# Reshaping a minibinder against the toxin RelE

Our target is RelE, a bacterial addiction module toxin: MMEIFWTMLASQDRKRIREYIAEQNLMAAIELDERIGYSASSLAGQPYKGRNGRVEGTRELVIHPHFVLVYEVDSQWGKVYILRVLHTAQKWP

We begin with this 94-residue minibinder: NEKEENRRRVKRAIKEFAKEAIKQGKSAKYARALASLMKKYLKDVSYKDVKGFGKSLLKGELDKEKAARFLKMVKLSEEQIEEVASAAEEFRKN

Computed backbone of the complex, before any changes:
């Protein structure tokens, strides 16, 4: 359905998250990274299931336990852009 | 440069894995075989990921499936995943 694109910043967020956890608990890092990837992929069929984002024009999909995908839907071109992956306690923008 | 520094740290992490495995009394044969494959396929993986992988291998936490999930996460090809994950399983069993 929709094509999923990862921005450089979102990819860096995801890499940074896994690297921080992997050195301490590899299985937790694997499980979280799989959940992030799966959650992003689910937007291909359900691009609007996240809530309206705190930044106009964005949406937010909660990834339990404590992360949020910030994304944008370009319905004209059938694309979803993953903008950031943030901890829920993080201030953003 | 940062890529070359990461490769250097990866080599060091793999060497430390093999040394620690032998120190713990694990099979030197299987530890060195696994370390060789890690050197071959993980040289461009973040050294932090490689270090975590080595620690989990030493704790006996990684059966073949769990090792494969890690290797998929760090984007090895299916053929590379099978080769390394099989060696990890042999290391765990011996």
């Amino acid at each position: 359905m929709m094509e999923i694109f990862w921005t450089m910043l979102a990819s860096q967020d995801r890499k940074r998250i896994r690297e921080y956890i992997a050195e301490q608990n590899l299985m937790a890092a694997i499980e979280l990274d799989e959940r992030i990837g799966y959650s992003a992929s689910s937007l291909a069929g359900q691009p609007y299931k996240g809530r309206n984002g705190r930044v106009e024009g964005t949406r937010e999909l909660v990834i339990h336990p404590h992360f949020v995908l910030v994304y944008e839907v370009d319905s004209q071109w059938g694309k979803v852009y993953i903008l950031r992956v943030l901890h829920t306690a993080q201030k953003w923008p | 440069n940062e890529k070359e520094e990461n490769r250097r740290r990866v080599k060091r992490a793999i060497k430390e894995f093999a040394k620690e495995a032998i120190k713990q009394g694990k099979s030197a044969k299987y530890a060195r075989a696994l370390a060789s494959l890690m050197k071959k396929y993980l040289k461009d993986v973040s050294y932090k990921d490689v270090k975590g992988f080595g620690k989990s291998l030493l704790k006996g936490e990684l059966d073949k499936e769990k090792a494969a999930r890690f290797l998929k996460m760090v984007k090895l090809s299916e053929e590379q995943i099978e080769e390394v994950a099989s060696a990890a399983e042999e290391f765990r069993k011996n």

Let's look at the site. It is a helical surface where RelE's hydrophobic A22, L26, M27 and I30 lie among the charged R18, E19, E23, D33 and E34. The binder meets it mainly with helices 3 and 4.

Every structure and binding effect here is computed, not measured. Each candidate is built from the current lead and compared with it.

## F70D

Binder F70, on helix 4, rests against target L26 and I30. Changing it to aspartate is predicted to be very harmful. No reliable pose emerges, probably because a small, charged group suits that hydrophobic patch poorly. We keep the starting design.

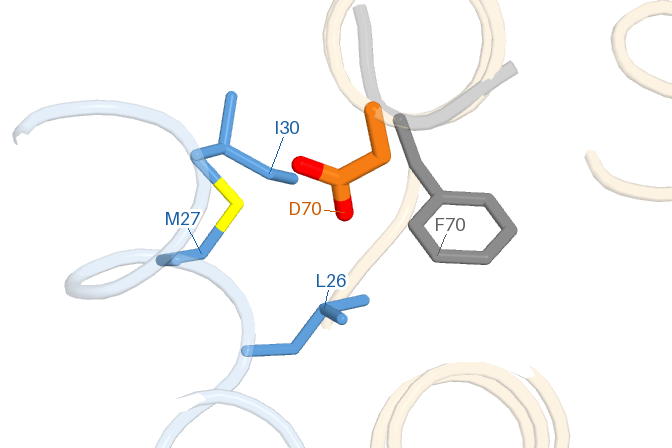
F70D overlaid on the earlier pose, with the old side chain gray, the new one orange, and target L26, M27 and I30 blue. In every panel, a dashed line is a polar contact in that particular model; the text counts only contacts that most of the models share.

## M73E

Binder M73, a turn further along, touches target R18, I30 and D33. With glutamate here, computed binding goes down sharply. The binder's placement becomes uncertain, perhaps reflecting lost hydrophobic contact and repulsion from D33. Methionine stays.

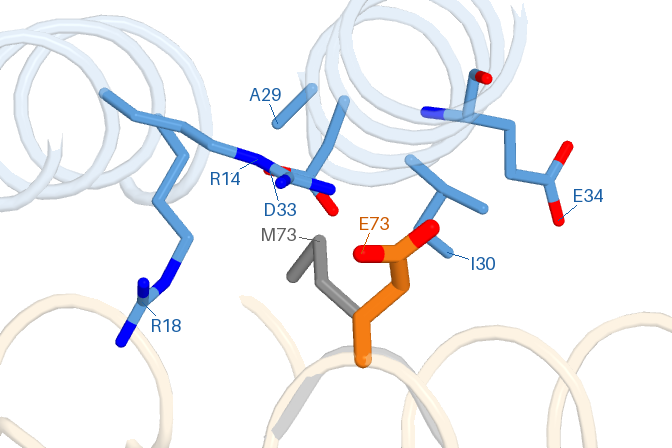
M73E overlaid on the earlier pose, near target R18, I30 and D33.

## D49E and F70E

Binder D49, on helix 3, forms a salt bridge with target R18 near the like-charged E19, while binder F70 covers target L26 and I30. Both become glutamate, and the predicted effect is strongly negative. There is no dependable pose, and we drop the pair. Charge at 70 could suffice to explain this, leaving D49E unjudged.

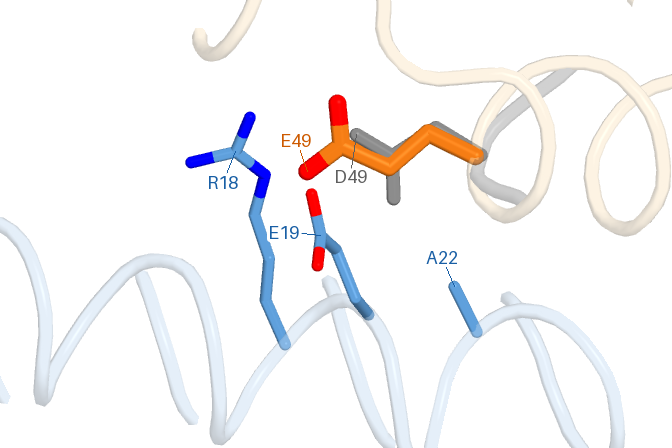
D49E overlaid on the earlier pose, near target R18, E19 and A22.

## K48M and S56F

On helix 3, binder K48 touches target E19, and binder S56 touches target L26. Replacing them with methionine and phenylalanine is expected to reduce affinity greatly. No convincing complex forms, so neither is kept. The ring might crowd L26, but we cannot separate the mutations.

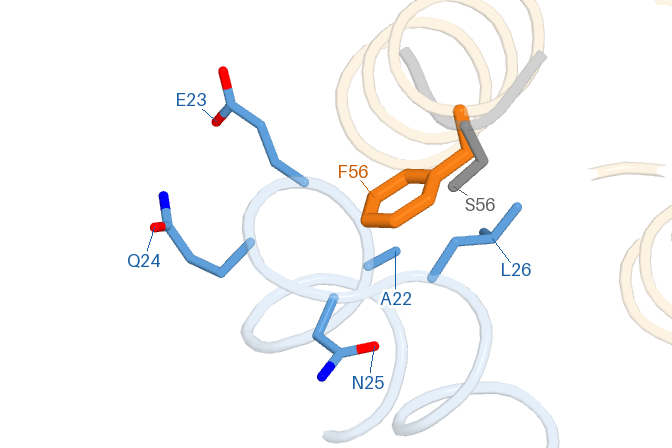
S56F beside target A22, E23 and L26.

## K48R

Now binder K48, against target E19, becomes arginine. Computed binding is essentially unchanged. Arginine holds that contact and adds a salt bridge to target E23, whose benefit may be offset by the cost of shedding water. The current lead stands.

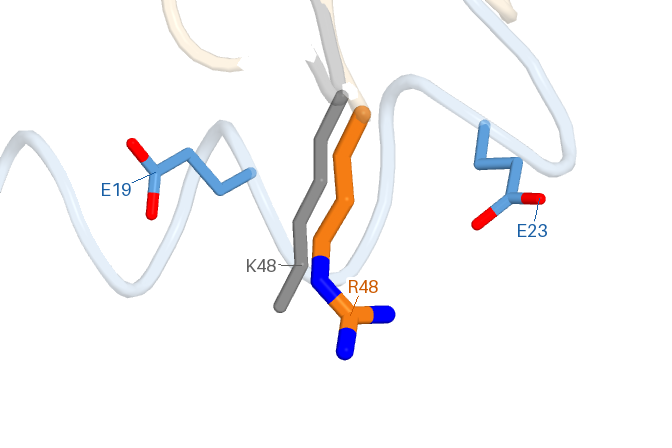
K48R beside target E19 and E23.

## K66V

Binder K66, on helix 4, lies against target M27. With valine there, the candidate underperforms in silico, and we set it aside. Valine still reaches M27, but binder F53 loses contact with target L26, suggesting that the shorter, branched side chain alters how the helices sit.

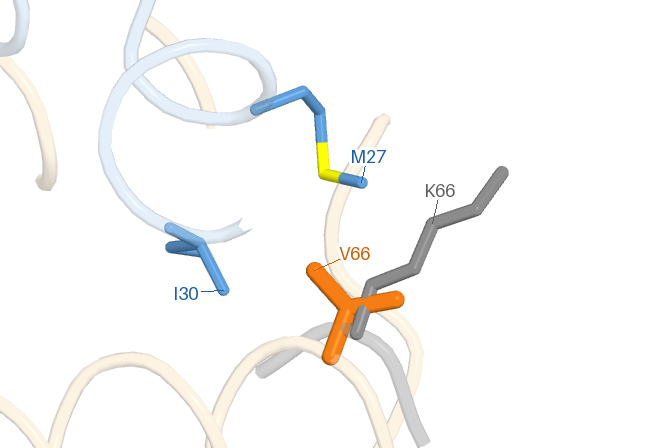
K66V beside target M27 and I30.

## S46E

Binder S46, in a loop, touches target E19 and hydrogen-bonds to it. Glutamate here is predicted to be severely harmful. No trustworthy pose remains, plausibly because a hydrogen-bond donor gives way to an acid facing another acid. We retain serine.

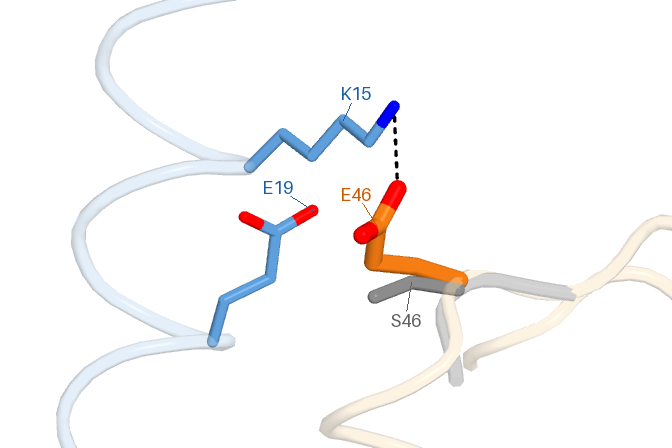
S46E beside target K15 and E19.

## K48S and F70W

Here binder K48, against target E19, shrinks to serine, while binder F70, against target L26 and I30, grows to tryptophan. Computed binding goes down steeply. The pose is unresolved, and we discard both. The larger ring may not fit, though serine could contribute too.

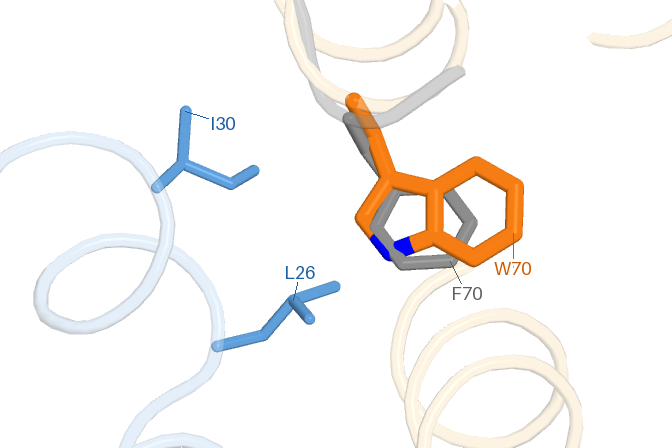
F70W beside target L26 and I30.

## N1S and G52A

Binder N1, which has no lasting target contact, becomes serine. Binder G52, on helix 3, only grazes target A22, E23 and L26, and becomes alanine. The predicted effect is positive, making this the current lead.

The new methyl group settles against A22, although binder K51 loses its contact and salt bridge with target E23, and binder S46 sits less closely against target E19. Alanine probably fills a gap and steadies the helix. S1 still has no stable partner, so G52A is the likelier cause, though it is not tested alone.

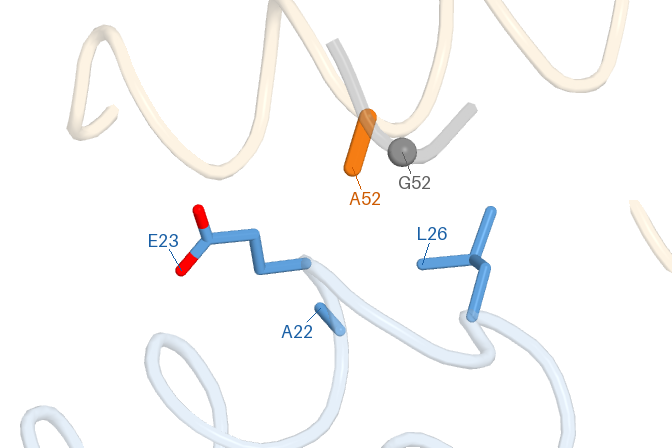
G52A beside target A22, E23 and L26.

## R69V and F70S

On helix 4, binder R69 forms a salt bridge with target E34, and its neighbour F70 meets target L26 and I30. With valine and serine in their places, the candidate underperforms badly in silico. It cannot be placed reliably, presumably because ionic and hydrophobic contacts vanish together. Neither mutation goes forward.

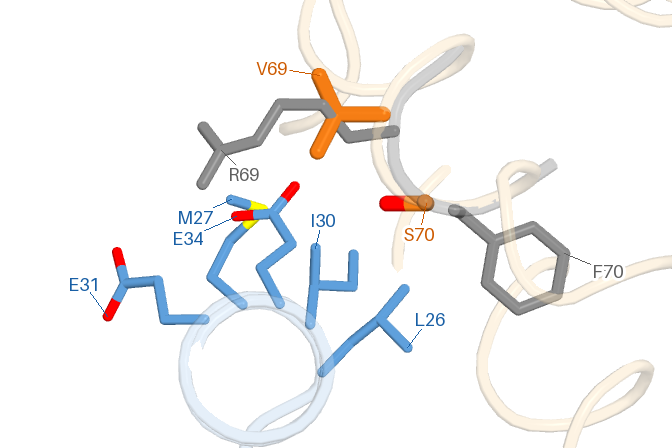
R69V and F70S overlaid on the earlier pose, near target L26, I30 and E34.

## K48H and K66V

Binder K48 and K66, touching target E19 and M27 respectively, become histidine and valine. This is expected to reduce affinity, so both lysines remain. Those contacts survive, and histidine adds a hydrogen bond to target E23, so the contacts don't explain the loss. K66V is a suspect, given its earlier result.

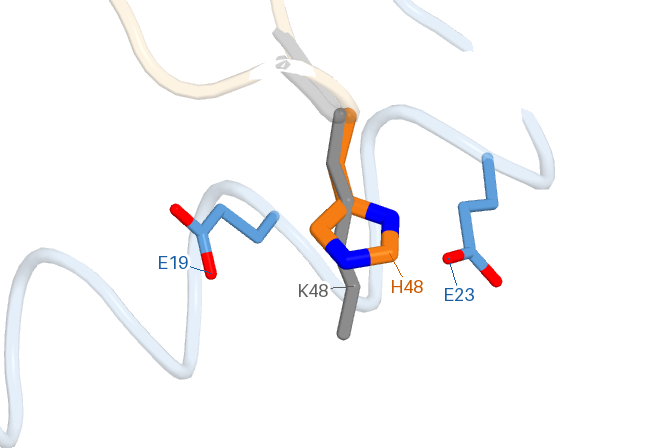
K48H beside target E19 and E23.

## K48I

Next, isoleucine replaces binder K48 against target E19. Computed binding goes up, and the mutation joins the current lead. Isoleucine leans on both target E19 and E23. Remember that glutamate has a hydrocarbon stem: a compact nonpolar group may fit those stems better than a flexible lysine does.

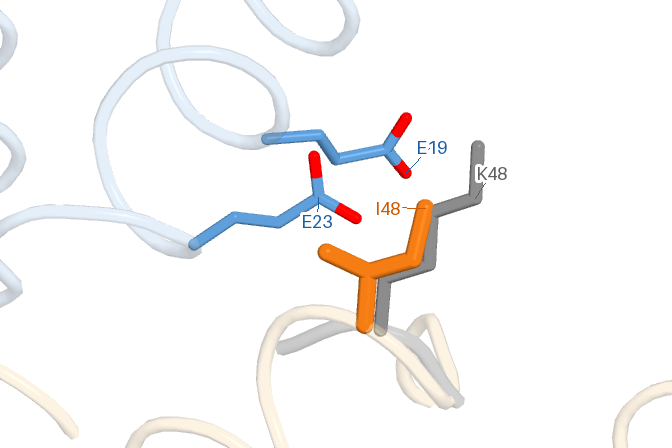
K48I beside target E19 and E23.

## S46N and F70V

Binder S46, hydrogen-bonded to target E19, becomes asparagine, and binder F70, over target L26 and I30, becomes valine. The pair is predicted to be highly harmful, and we leave it behind. No clear pose appears. Valine may cover too little of the patch, and asparagine may disturb the hydrogen bond.

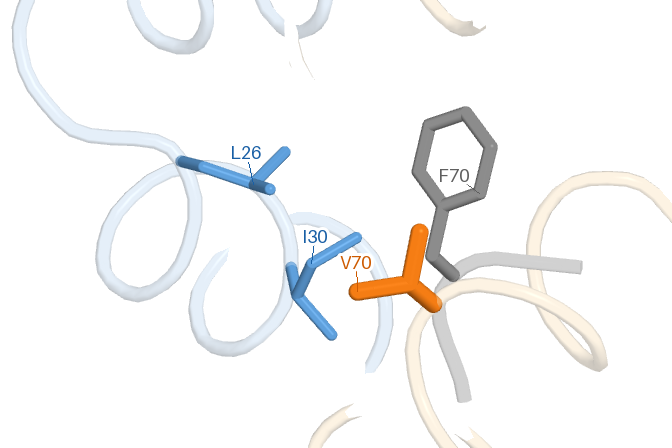
F70V beside target L26 and I30.

## F70M

What about methionine for binder F70, facing target L26 and I30? The predicted effect is strongly negative. Methionine still touches both, so contacts alone don't account for this. The size and rigid, flat shape of phenylalanine probably matter, and we keep it.

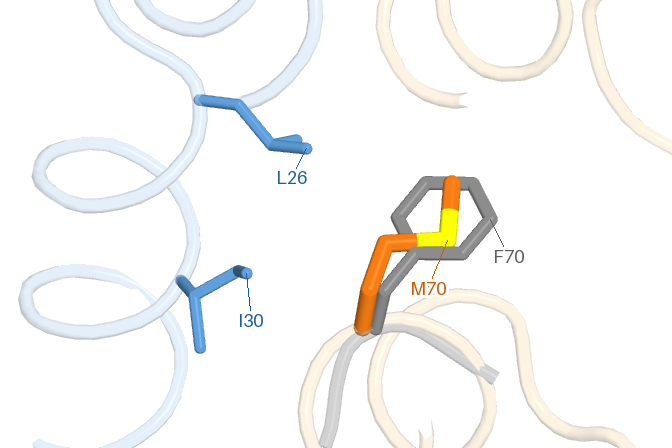
F70M beside target L26 and I30.

## D49L

Binder D49, paired with target R18 and close to E19, now becomes leucine. This is expected to enhance affinity, and it enters the current lead. Leucine nestles against both residues, and binder F53 gains contact with target L26. Better packing and relief of charge repulsion seem to outweigh the lost salt bridge.

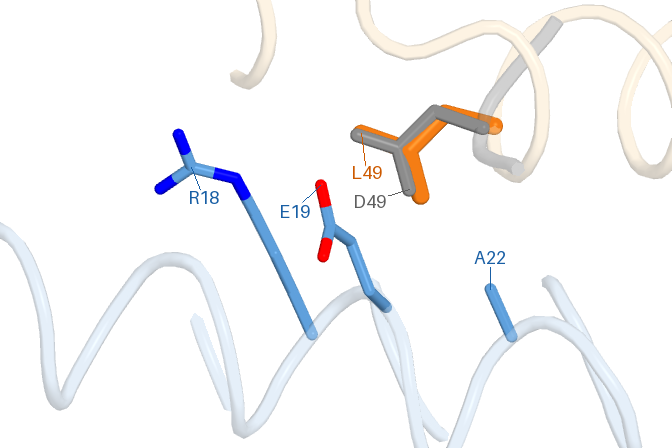
D49L beside target R18, E19 and A22.

## R69W and M73Y

Binder R69, paired with target E34, becomes tryptophan, while binder M73, against target R18, I30 and D33, becomes tyrosine. Computed binding goes down, so we adopt neither.

Tryptophan spreads over target M27, I30, E31 and E34, hydrogen-bonding to E34. Tyrosine keeps methionine's partners, reaches E34, and hydrogen-bonds to R18 and D33. Binder L62 also meets target M27. However, binder S46 and L49 lose packing against target E19, as binder I48 does against target E23. The bulky rings may tilt that side of the interface away.

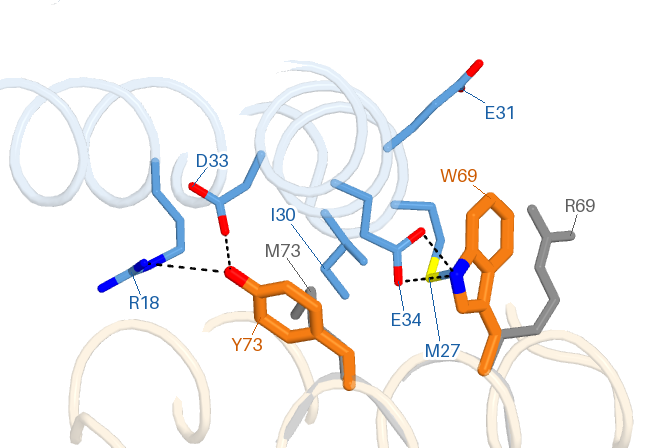
R69W and M73Y near target R18, I30, D33 and E34, with the old binder overlaid on the new pose.

## The design with N1S, K48I, D49L and G52A

Our best design overall far outperforms the start in silico, and its interface is predicted with confidence. Here is its sequence: SEKEENRRRVKRAIKEFAKEAIKQGKSAKYARALASLMKKYLKDVSYILVKAFGKSLLKGELDKEKAARFLKMVKLSEEQIEEVASAAEEFRKN

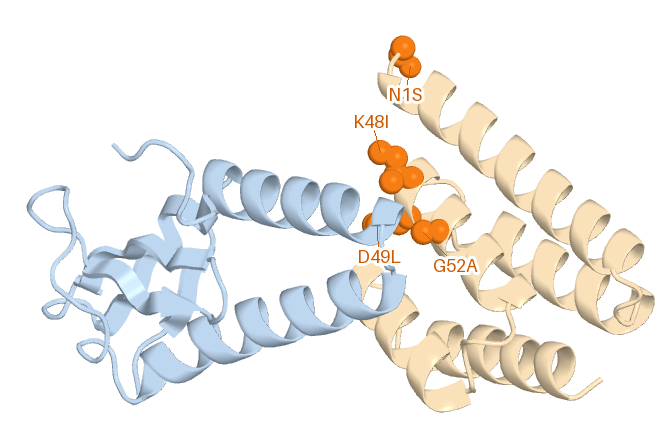
The final complex, with the target pale blue, the binder pale orange, and side chains that differ from the start as orange spheres.

So what does RelE want from a binder? On helix 4, the predictions favor phenylalanine at 70 over target L26 and I30, and methionine at 73 against target R18, I30 and D33. Alongside them, they favor keeping binder K66 against target M27, and binder R69 paired with target E34.

On helix 3, they favor nonpolar side chains, even opposite charged residues: isoleucine at 48 and leucine at 49 along target R18, E19 and E23, and probably alanine at 52 against target A22. Binder F53 adds cover for target L26, while the small hydroxyl of binder S46 serves target E19.

They argue against acids at binder positions 46, 70 and 73, valine at 66, and replacing F70 at all. And they favor a close fit across both helices over extra salt bridges, hydrogen bonds or bulk.